The starting design is a 64-residue helical minibinder, modelled against protein aau3 from Parachlamydiales.

Target sequence: MLSSTSEYALRIMVILAHQKENSFLKGKEIAKETKVSEAYSAKILQLLNRAGLVQAQKGLGGGYLLSRSADEISLFDIINAVDPFTRFDECPLGIAEHKTLCPLHRKLDNVYADFQKIFKDCSLSTFSKNREQPVLCTHGKKKS

Starting design: GSREFAEALETAVRKVEEGDDEEAAIEFQKLLNFLIRNREILGISDEIMRVIEELLERLRRRRQ

Predicted structure:
């Protein structure tokens, strides 16, 4: 989690979010803009596509675009798609008698859940816009 | 707004400090460093950057 793959995935998603609606961006241009190899960007785009975050279309005039509105895509979705976050909500060995984590592991997992929630509450549209303020997200004080 | 984001980070760090959990502290340091490294793309303000740097320093001191 939170590797250089995650950073490049964020950059790819921001680039796609800046495209006009229904405007595909070619893989070669994405690789150029993110300053990574075409092979590496294609691997990241494949992961993002499998997670349902980007669409890929073959042929002339094809390329990549977001599968849904940037408002509907969180930072958590992007990072988890390419470098999944760790959770400790069950025994790592999958032993059925270990239905609950020991107190230490449960405490660690609760902290990780709070940590991940920060990213879940931050949408792609929030950090890809440059209009009012370049803030990440709201959290905890929101009435919704 | 940015204030709610800073409060969420402070709350998470405080939980790590109260738990005295070295592995969680290491993971939160990775998060804070990730935010710093990507501040331009994430649009993090100078004020929030100061909060992030302060929280990072607090987590580093616990390793002593």
């Amino acid at each position: 989690m939170l590797s250089s793959t995650s950073e490049y995935a964020l950059r790819i998603m921001v680039i796609l979010a800046h495209q006009k609606e229904n405007s595909f961006l070619k893989g070669k241009e994405i690789a150029k803009e993110t300053k990574v190899s075409e092979a590496y960007s294609a691997k990241i785009l494949q992961l993002l596509n499998r997670a349902g975050l980007v669409q890929a279309q073959k042929g002339l005039g094809g390329g990549y675009l977001l599968s849904r509105s940037a408002d509907e895509i969180s930072l958590f979705d992007i990072i988890n798609a390419v470098d999944p976050f760790t959770r400790f909500d069950e025994c790592p060995l999958g032993i059925a008698e270990h239905k609950t984590l020991c107190p230490l592991h449960r405490k660690l997992d609760n902290v990780y859940a709070d940590f991940q929630k920060i990213f879940k509450d931050c949408s792609l549209s929030t950090f890809s816009k440059n209009r009012e303020q370049p803030v990440l997200c709201t959290h905890g004080k929101k009435k919704s | 707004g940015s204030r709610e984001f800073a409060e969420a980070l402070e709350t998470a760090v405080r939980k790590v400090e109260e738990g005295d959990d070295e592995e969680a502290a290491i993971e939160f340091q990775k998060l804070l460093n990730f935010l710093i490294r990507n501040r331009e793309i994430l649009g993090i303000s100078d004020e929030i950057m100061r909060v992030i740097e302060e929280l990072l320093e607090r987590l580093r001191r616990r390793r002593q």

The binder lays its first two helices against the target. Binder F5, L9, F28, L31 and F34 cover a hydrophobic patch around target F115, I118 and F119, while binder K15 and R37 form salt bridges with target D114 and E7, respectively. All structures and outcomes here are computed, and none were measured. Each trial edits the best design so far, called the parent.

Do R to A at position 37 and N to G at position 38 make the binder stick better?

Result: No, predicted binding is worse. In the parent, both second-helix residues engage target E7, and the variant has no reliable placement. Losing the salt bridge or putting a flexible glycine in a helix could each be responsible.

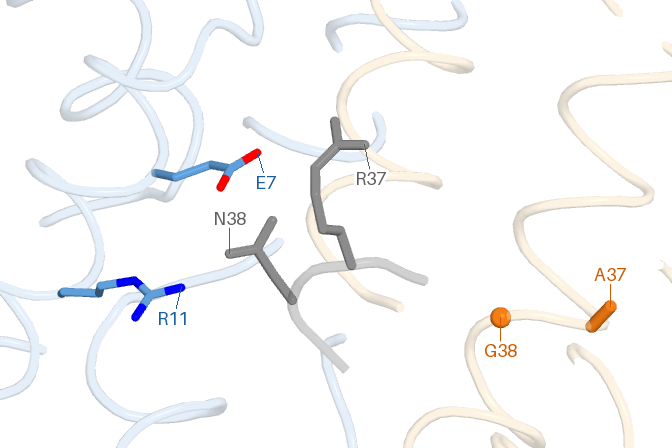
R to A at 37 and N to G at 38, overlaid on the parent's pose near target E7 and R11, with old side chains gray, new ones orange and target residues blue. These views use one predicted model apiece and draw its polar contacts as dashes; the text follows the consensus of the predictions, so the two can differ.

Keep or cut E to D at position 7 with F to N at position 34?

Result: Cut; modelled binding worsens. Binder E7 has no consistent target contact, but F34 nestles among target L2, E7, L10 and F119. The pose becomes uncertain, plausibly because a small polar amide poorly replaces the ring.

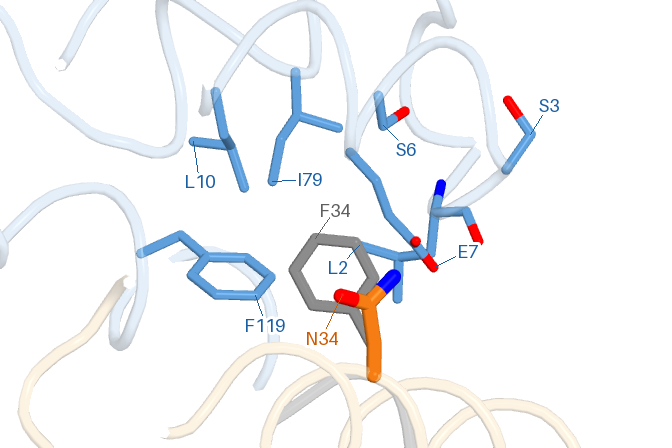
F to N at 34, overlaid on the parent's pose near target L2, E7, L10 and F119.

Do G to N at position 1 and G to L at position 43 damage the interface?

Result: Yes, binding is expected to suffer. Both loop glycines only graze the target, G1 at C137 and T138, and G43 at P134 and V135. Such light contacts don't explain why the variant's placement is unreliable.

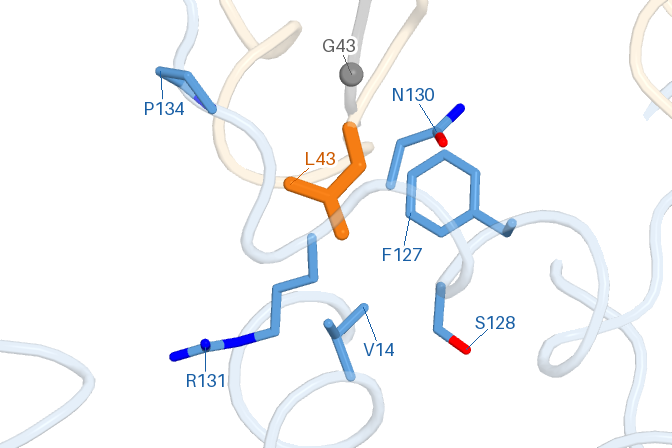
G to L at 43, near target V14, F127 and P134.

Does F to M at position 34 give the target a stronger partner?

Result: No, a weaker one is predicted. This edit alone leaves the pose in doubt. Methionine is hydrophobic too, so the pocket by target L2, L10 and F119 seems to prefer a broad, rigid ring.

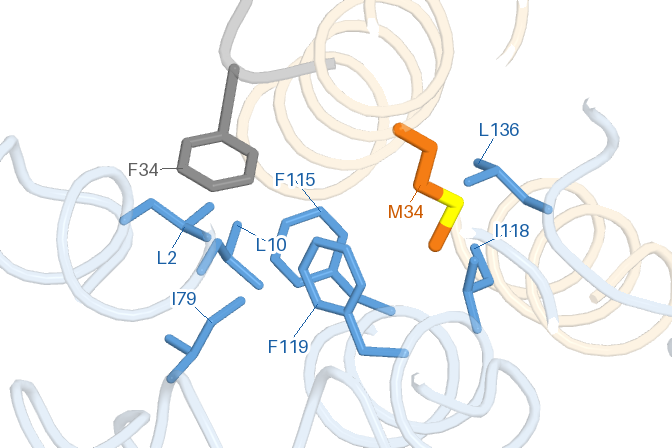
F to M at 34, overlaid on the parent's pose near target L2, L10 and F119.

How does affinity respond to E to R at position 4, E to D at position 27 and L to I at position 35?

Result: Predicted affinity falls, with no dependable pose. In the parent, binder E4 rests against target T138 and K141, E27 meets target Y112, and L35 brushes target F119. Reversing a charge beside a lysine may hurt, as may two residues less suited to helices.

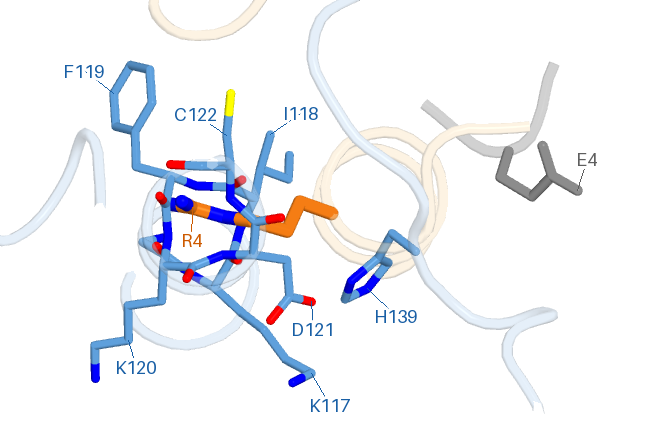
E to R at 4, overlaid on the parent's pose near target K117, K120 and H139.

Do A to Q at position 8 and K to R at position 15 improve the grip?

Result: Yes, predicted binding improves, and this becomes the parent. On the first helix, A8 only skimmed target I118, whereas Q8 lies against it and hydrogen-bonds to target D121. R15 keeps the salt bridge to target D114, though binder G19 loses its backbone hydrogen bond to target K107. Glutamine's reach and polar tip may help, but neither edit is tested alone.

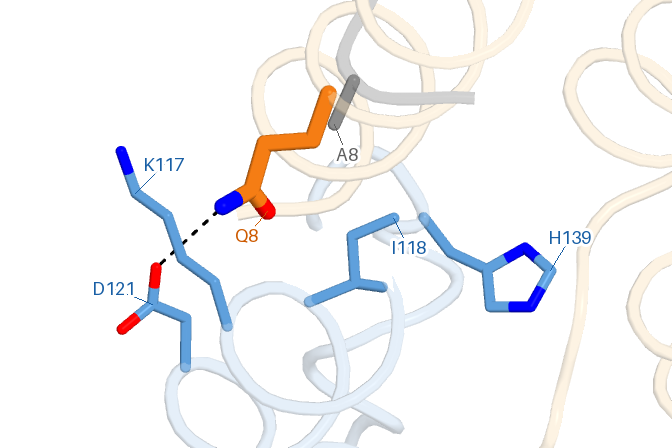
A to Q at 8, near target I118 and D121.

What is the call on K to I at position 30 with G to F at position 43?

Result: Cut; modelled binding worsens sharply. K30 only brushed target L2, and G43 target F127 and C137. Adding hydrophobic groups at these margins yields no trustworthy pose, and the old contacts don't say why.

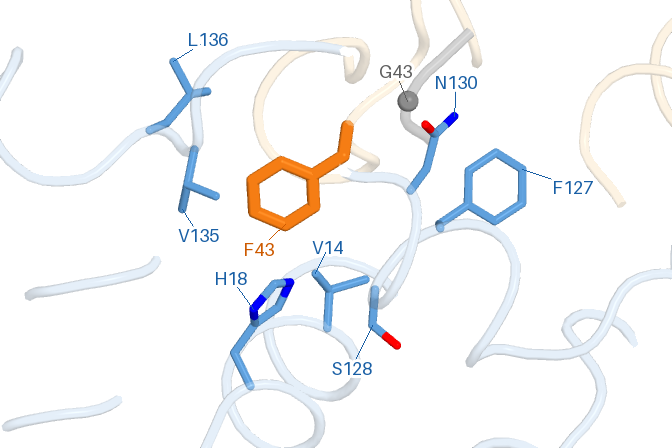
G to F at 43, near target V14, H18 and F127.

Does G to L at position 43, on its own, harm the interface?

Result: Yes, binding is expected to suffer. Leucine sits against target F127, which glycine hardly reached, so the added contact doesn't explain the loss. There may be a cost to the loop's shape in this parent.

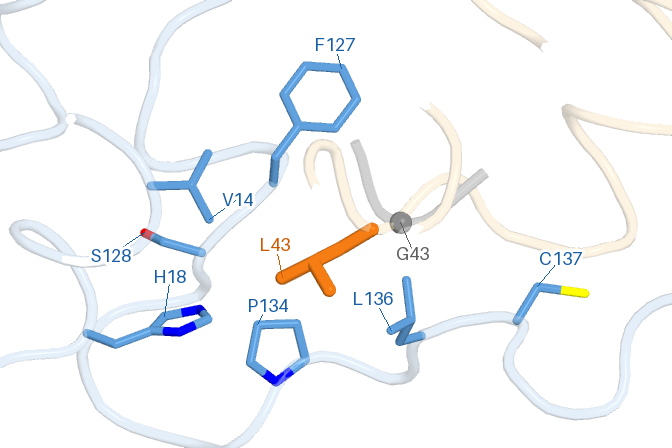
G to L at 43, near target F127, P134 and C137.

Does S to F at position 45 make a stronger partner?

Result: No, a much weaker one is predicted. This loop serine sits against target C137, and with phenylalanine the binder has no settled placement. The ring may be too large for the spot.

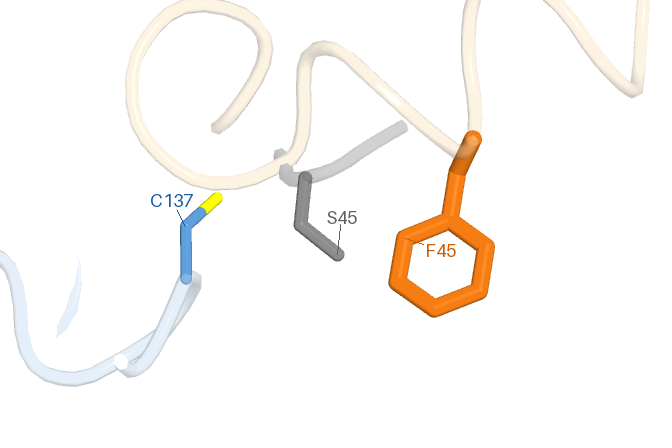
S to F at 45, overlaid on the parent's pose near target C137.

Is N to K at position 38 affinity-enhancing, affinity-reducing or neutral?

Result: Strongly affinity-reducing in the prediction. N38 lies against target E7, so a positive charge might seem welcome, yet the pose becomes uncertain. Lysine may be too long here, or be repelled by nearby target R11.

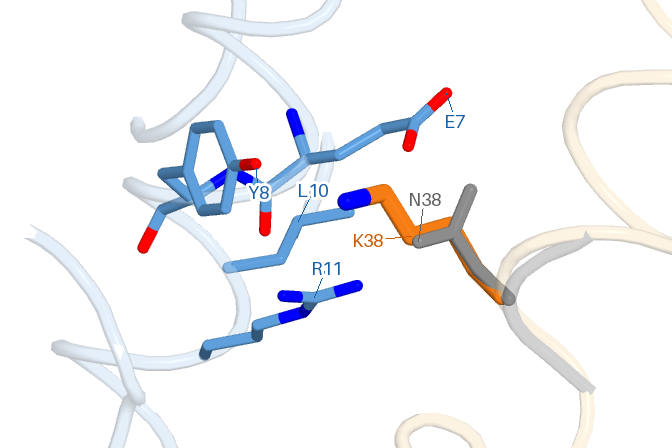
N to K at 38, overlaid on the parent's pose near target E7, L10 and R11.

Do L to I at position 9, E to P at position 27 and R to F at position 37 tighten binding?

Result: No, predicted binding is far worse, with no reliable pose. The edits disturb binder L9's contact with target I118, E27's hydrogen bond to target Y112 and R37's salt bridge to target E7. Proline may also disrupt the second helix, so several causes are plausible.

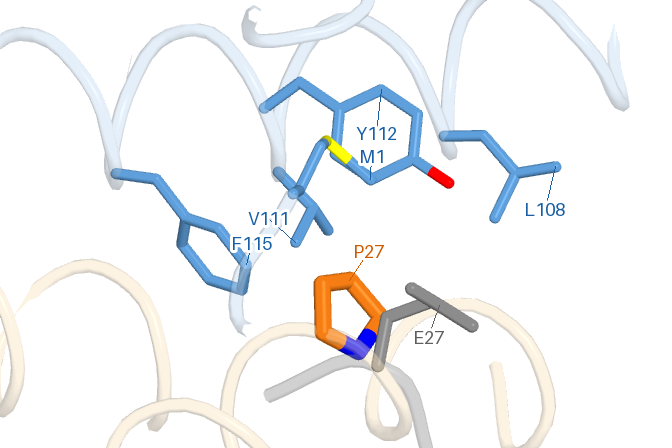
E to P at 27, overlaid on the parent's pose near target M1, Y112 and F115.

Keep or cut F to Y at position 28, E to R at position 40 and I to R at position 44?

Result: Cut; modelled binding drops steeply and the placement is doubtful. Binder F28 presses against target F115 and I118, where a hydroxyl could be costly to bury. E40 has no lasting contact and I44 just reaches target C137, but the arginines could also contribute.

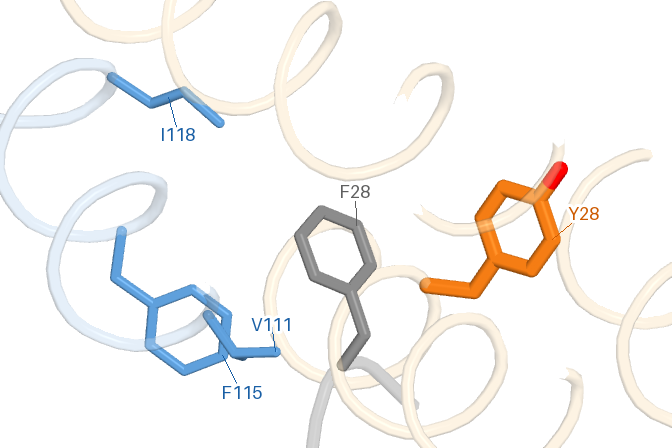
F to Y at 28, overlaid on the parent's pose near target V111, F115 and I118.

Do I to V at position 41 and I to M at position 44 damage the interface?

Result: No, binding is expected to benefit, and both carry forward. Late in the second helix, V41 keeps isoleucine's contacts with target R11 and V14 and adds L10. In the loop, M44 meets target F127, and binder L35 now settles against target F119. A smaller side chain and a more flexible one may together allow a closer fit.

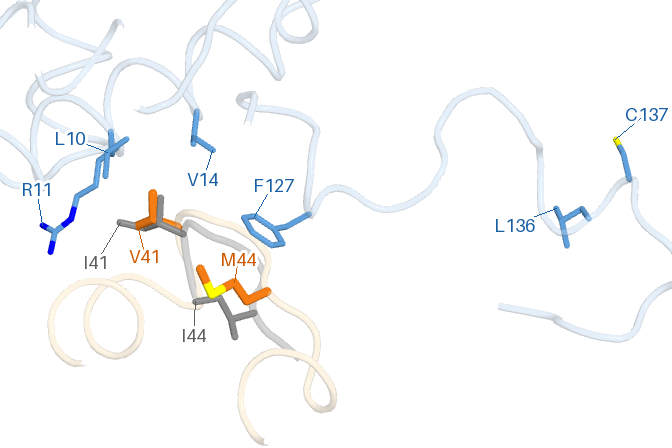
I to V at 41 and I to M at 44, near target L10, R11, V14 and F127.

Do G to S at position 1 and G to L at position 43 make a stronger partner?

Result: No, a far weaker one is predicted. The glycines make only glancing contact, G1 with target T126 and G43 with target F127, which leaves the loss of a dependable pose unexplained.

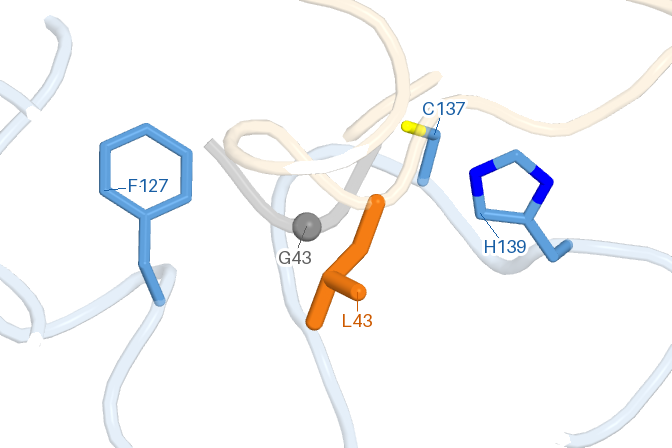
G to L at 43, near target F127, C137 and H139.

How should we classify G to V at position 19, L to F at position 35 and G to L at position 43?

Result: Affinity-enhancing in the prediction, and all three enter the parent. Where G19 had no stable contact, V19 meets target K107, L108 and V111. F35 keeps leucine's contact with target F119 and adds L75 and I118, while L43 only skims target F127 and the loop beyond it.

Elsewhere, binder R15 draws closer to target D114, V16 gains target F115, and D21 shifts from target K107 to L108. Binder A12 and E23 lose touch with target D114 and L104, respectively. Better hydrophobic filling at 19 and 35 is the likeliest explanation, since L43 alone hurt an earlier parent.

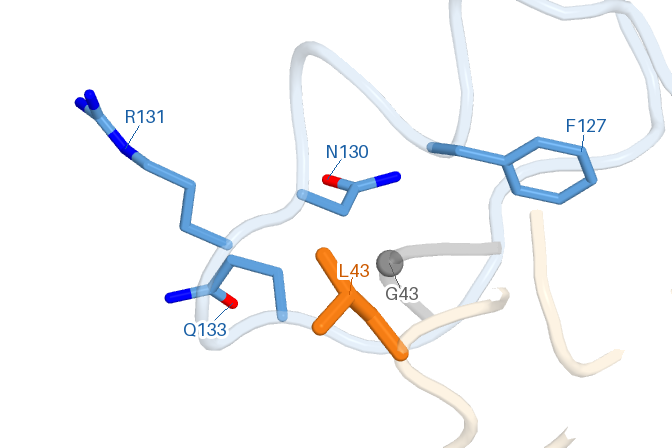
G to L at 43, near target F127, N130, R131 and Q133.

Does A to R at position 12 help the binder stick?

Result: No, predicted binding is far worse. This first-helix alanine lightly touches target I118, and arginine leaves the pose unresolved. There is probably too little room for a long, charged side chain.

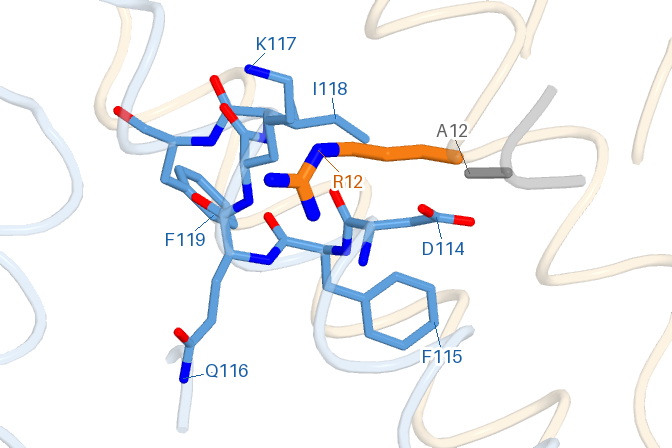
A to R at 12, overlaid on the parent's pose near target D114, F115 and I118.

Keep or cut I to E at position 48?

Result: Keep; modelled binding improves. Neither residue makes sustained target contact from this third-helix position. Binder F34 gains target L75 and F35 gains target C122, while F28 loses target I118. The effect appears indirect, and the contacts don't reveal its cause.

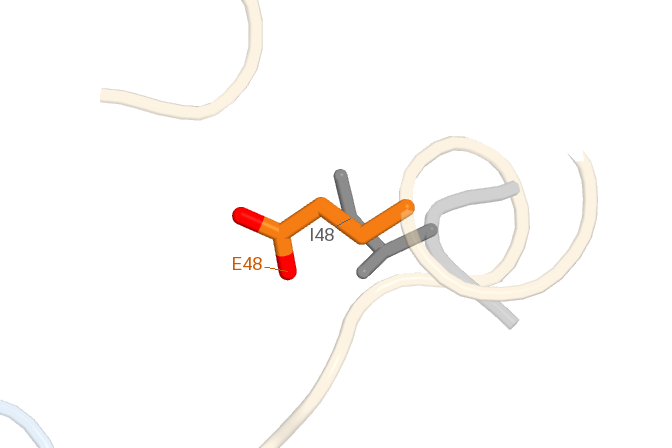
I to E at 48, with no target residue close enough to be drawn.

This variant is the best overall, with a confidently modelled interface and far better predicted binding than the start. It carries the edits to Q8, R15, V19, F35, V41, L43, M44 and E48.

Final design: GSREFAEQLETAVRRVEEVDDEEAAIEFQKLLNFFIRNREVLLMSDEEMRVIEELLERLRRRRQ

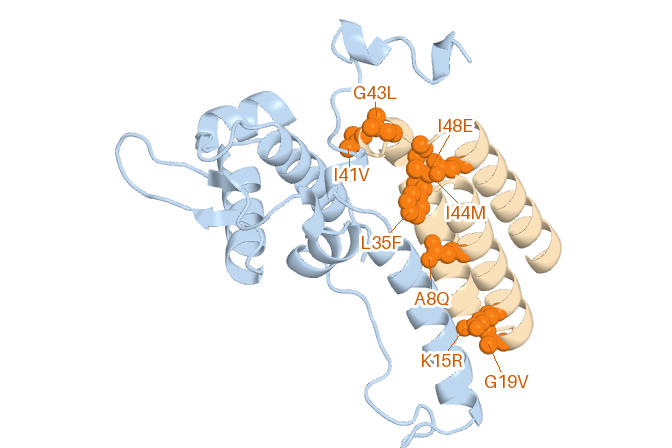
The final complex, with the target pale blue, the binder pale orange and side chains that differ from the start as orange spheres.

For this target, the predictions favor a hydrophobic core: binder F5, L9, V16, F28, L31, F34 and F35 covering target L75, F115, I118 and F119. The case for an aromatic ring is clearest at 34, where even methionine falls short. Compact valines at 19 and 41 extend the contact toward target V111 and V14, although each arrived with other edits.

Around that core, the favored designs place matched polar groups: binder Q8 by target D121, R15 by target D114, E27 by target Y112, and R37 and N38 by target E7. Away from the interface, glutamate is preferred to isoleucine at 48.

The predictions argue against long positive side chains at binder positions 12 and 38 and a bulky ring at 45. Added bulk at 43 also calls for caution, since leucine there appears in an improved design only alongside V19 and F35.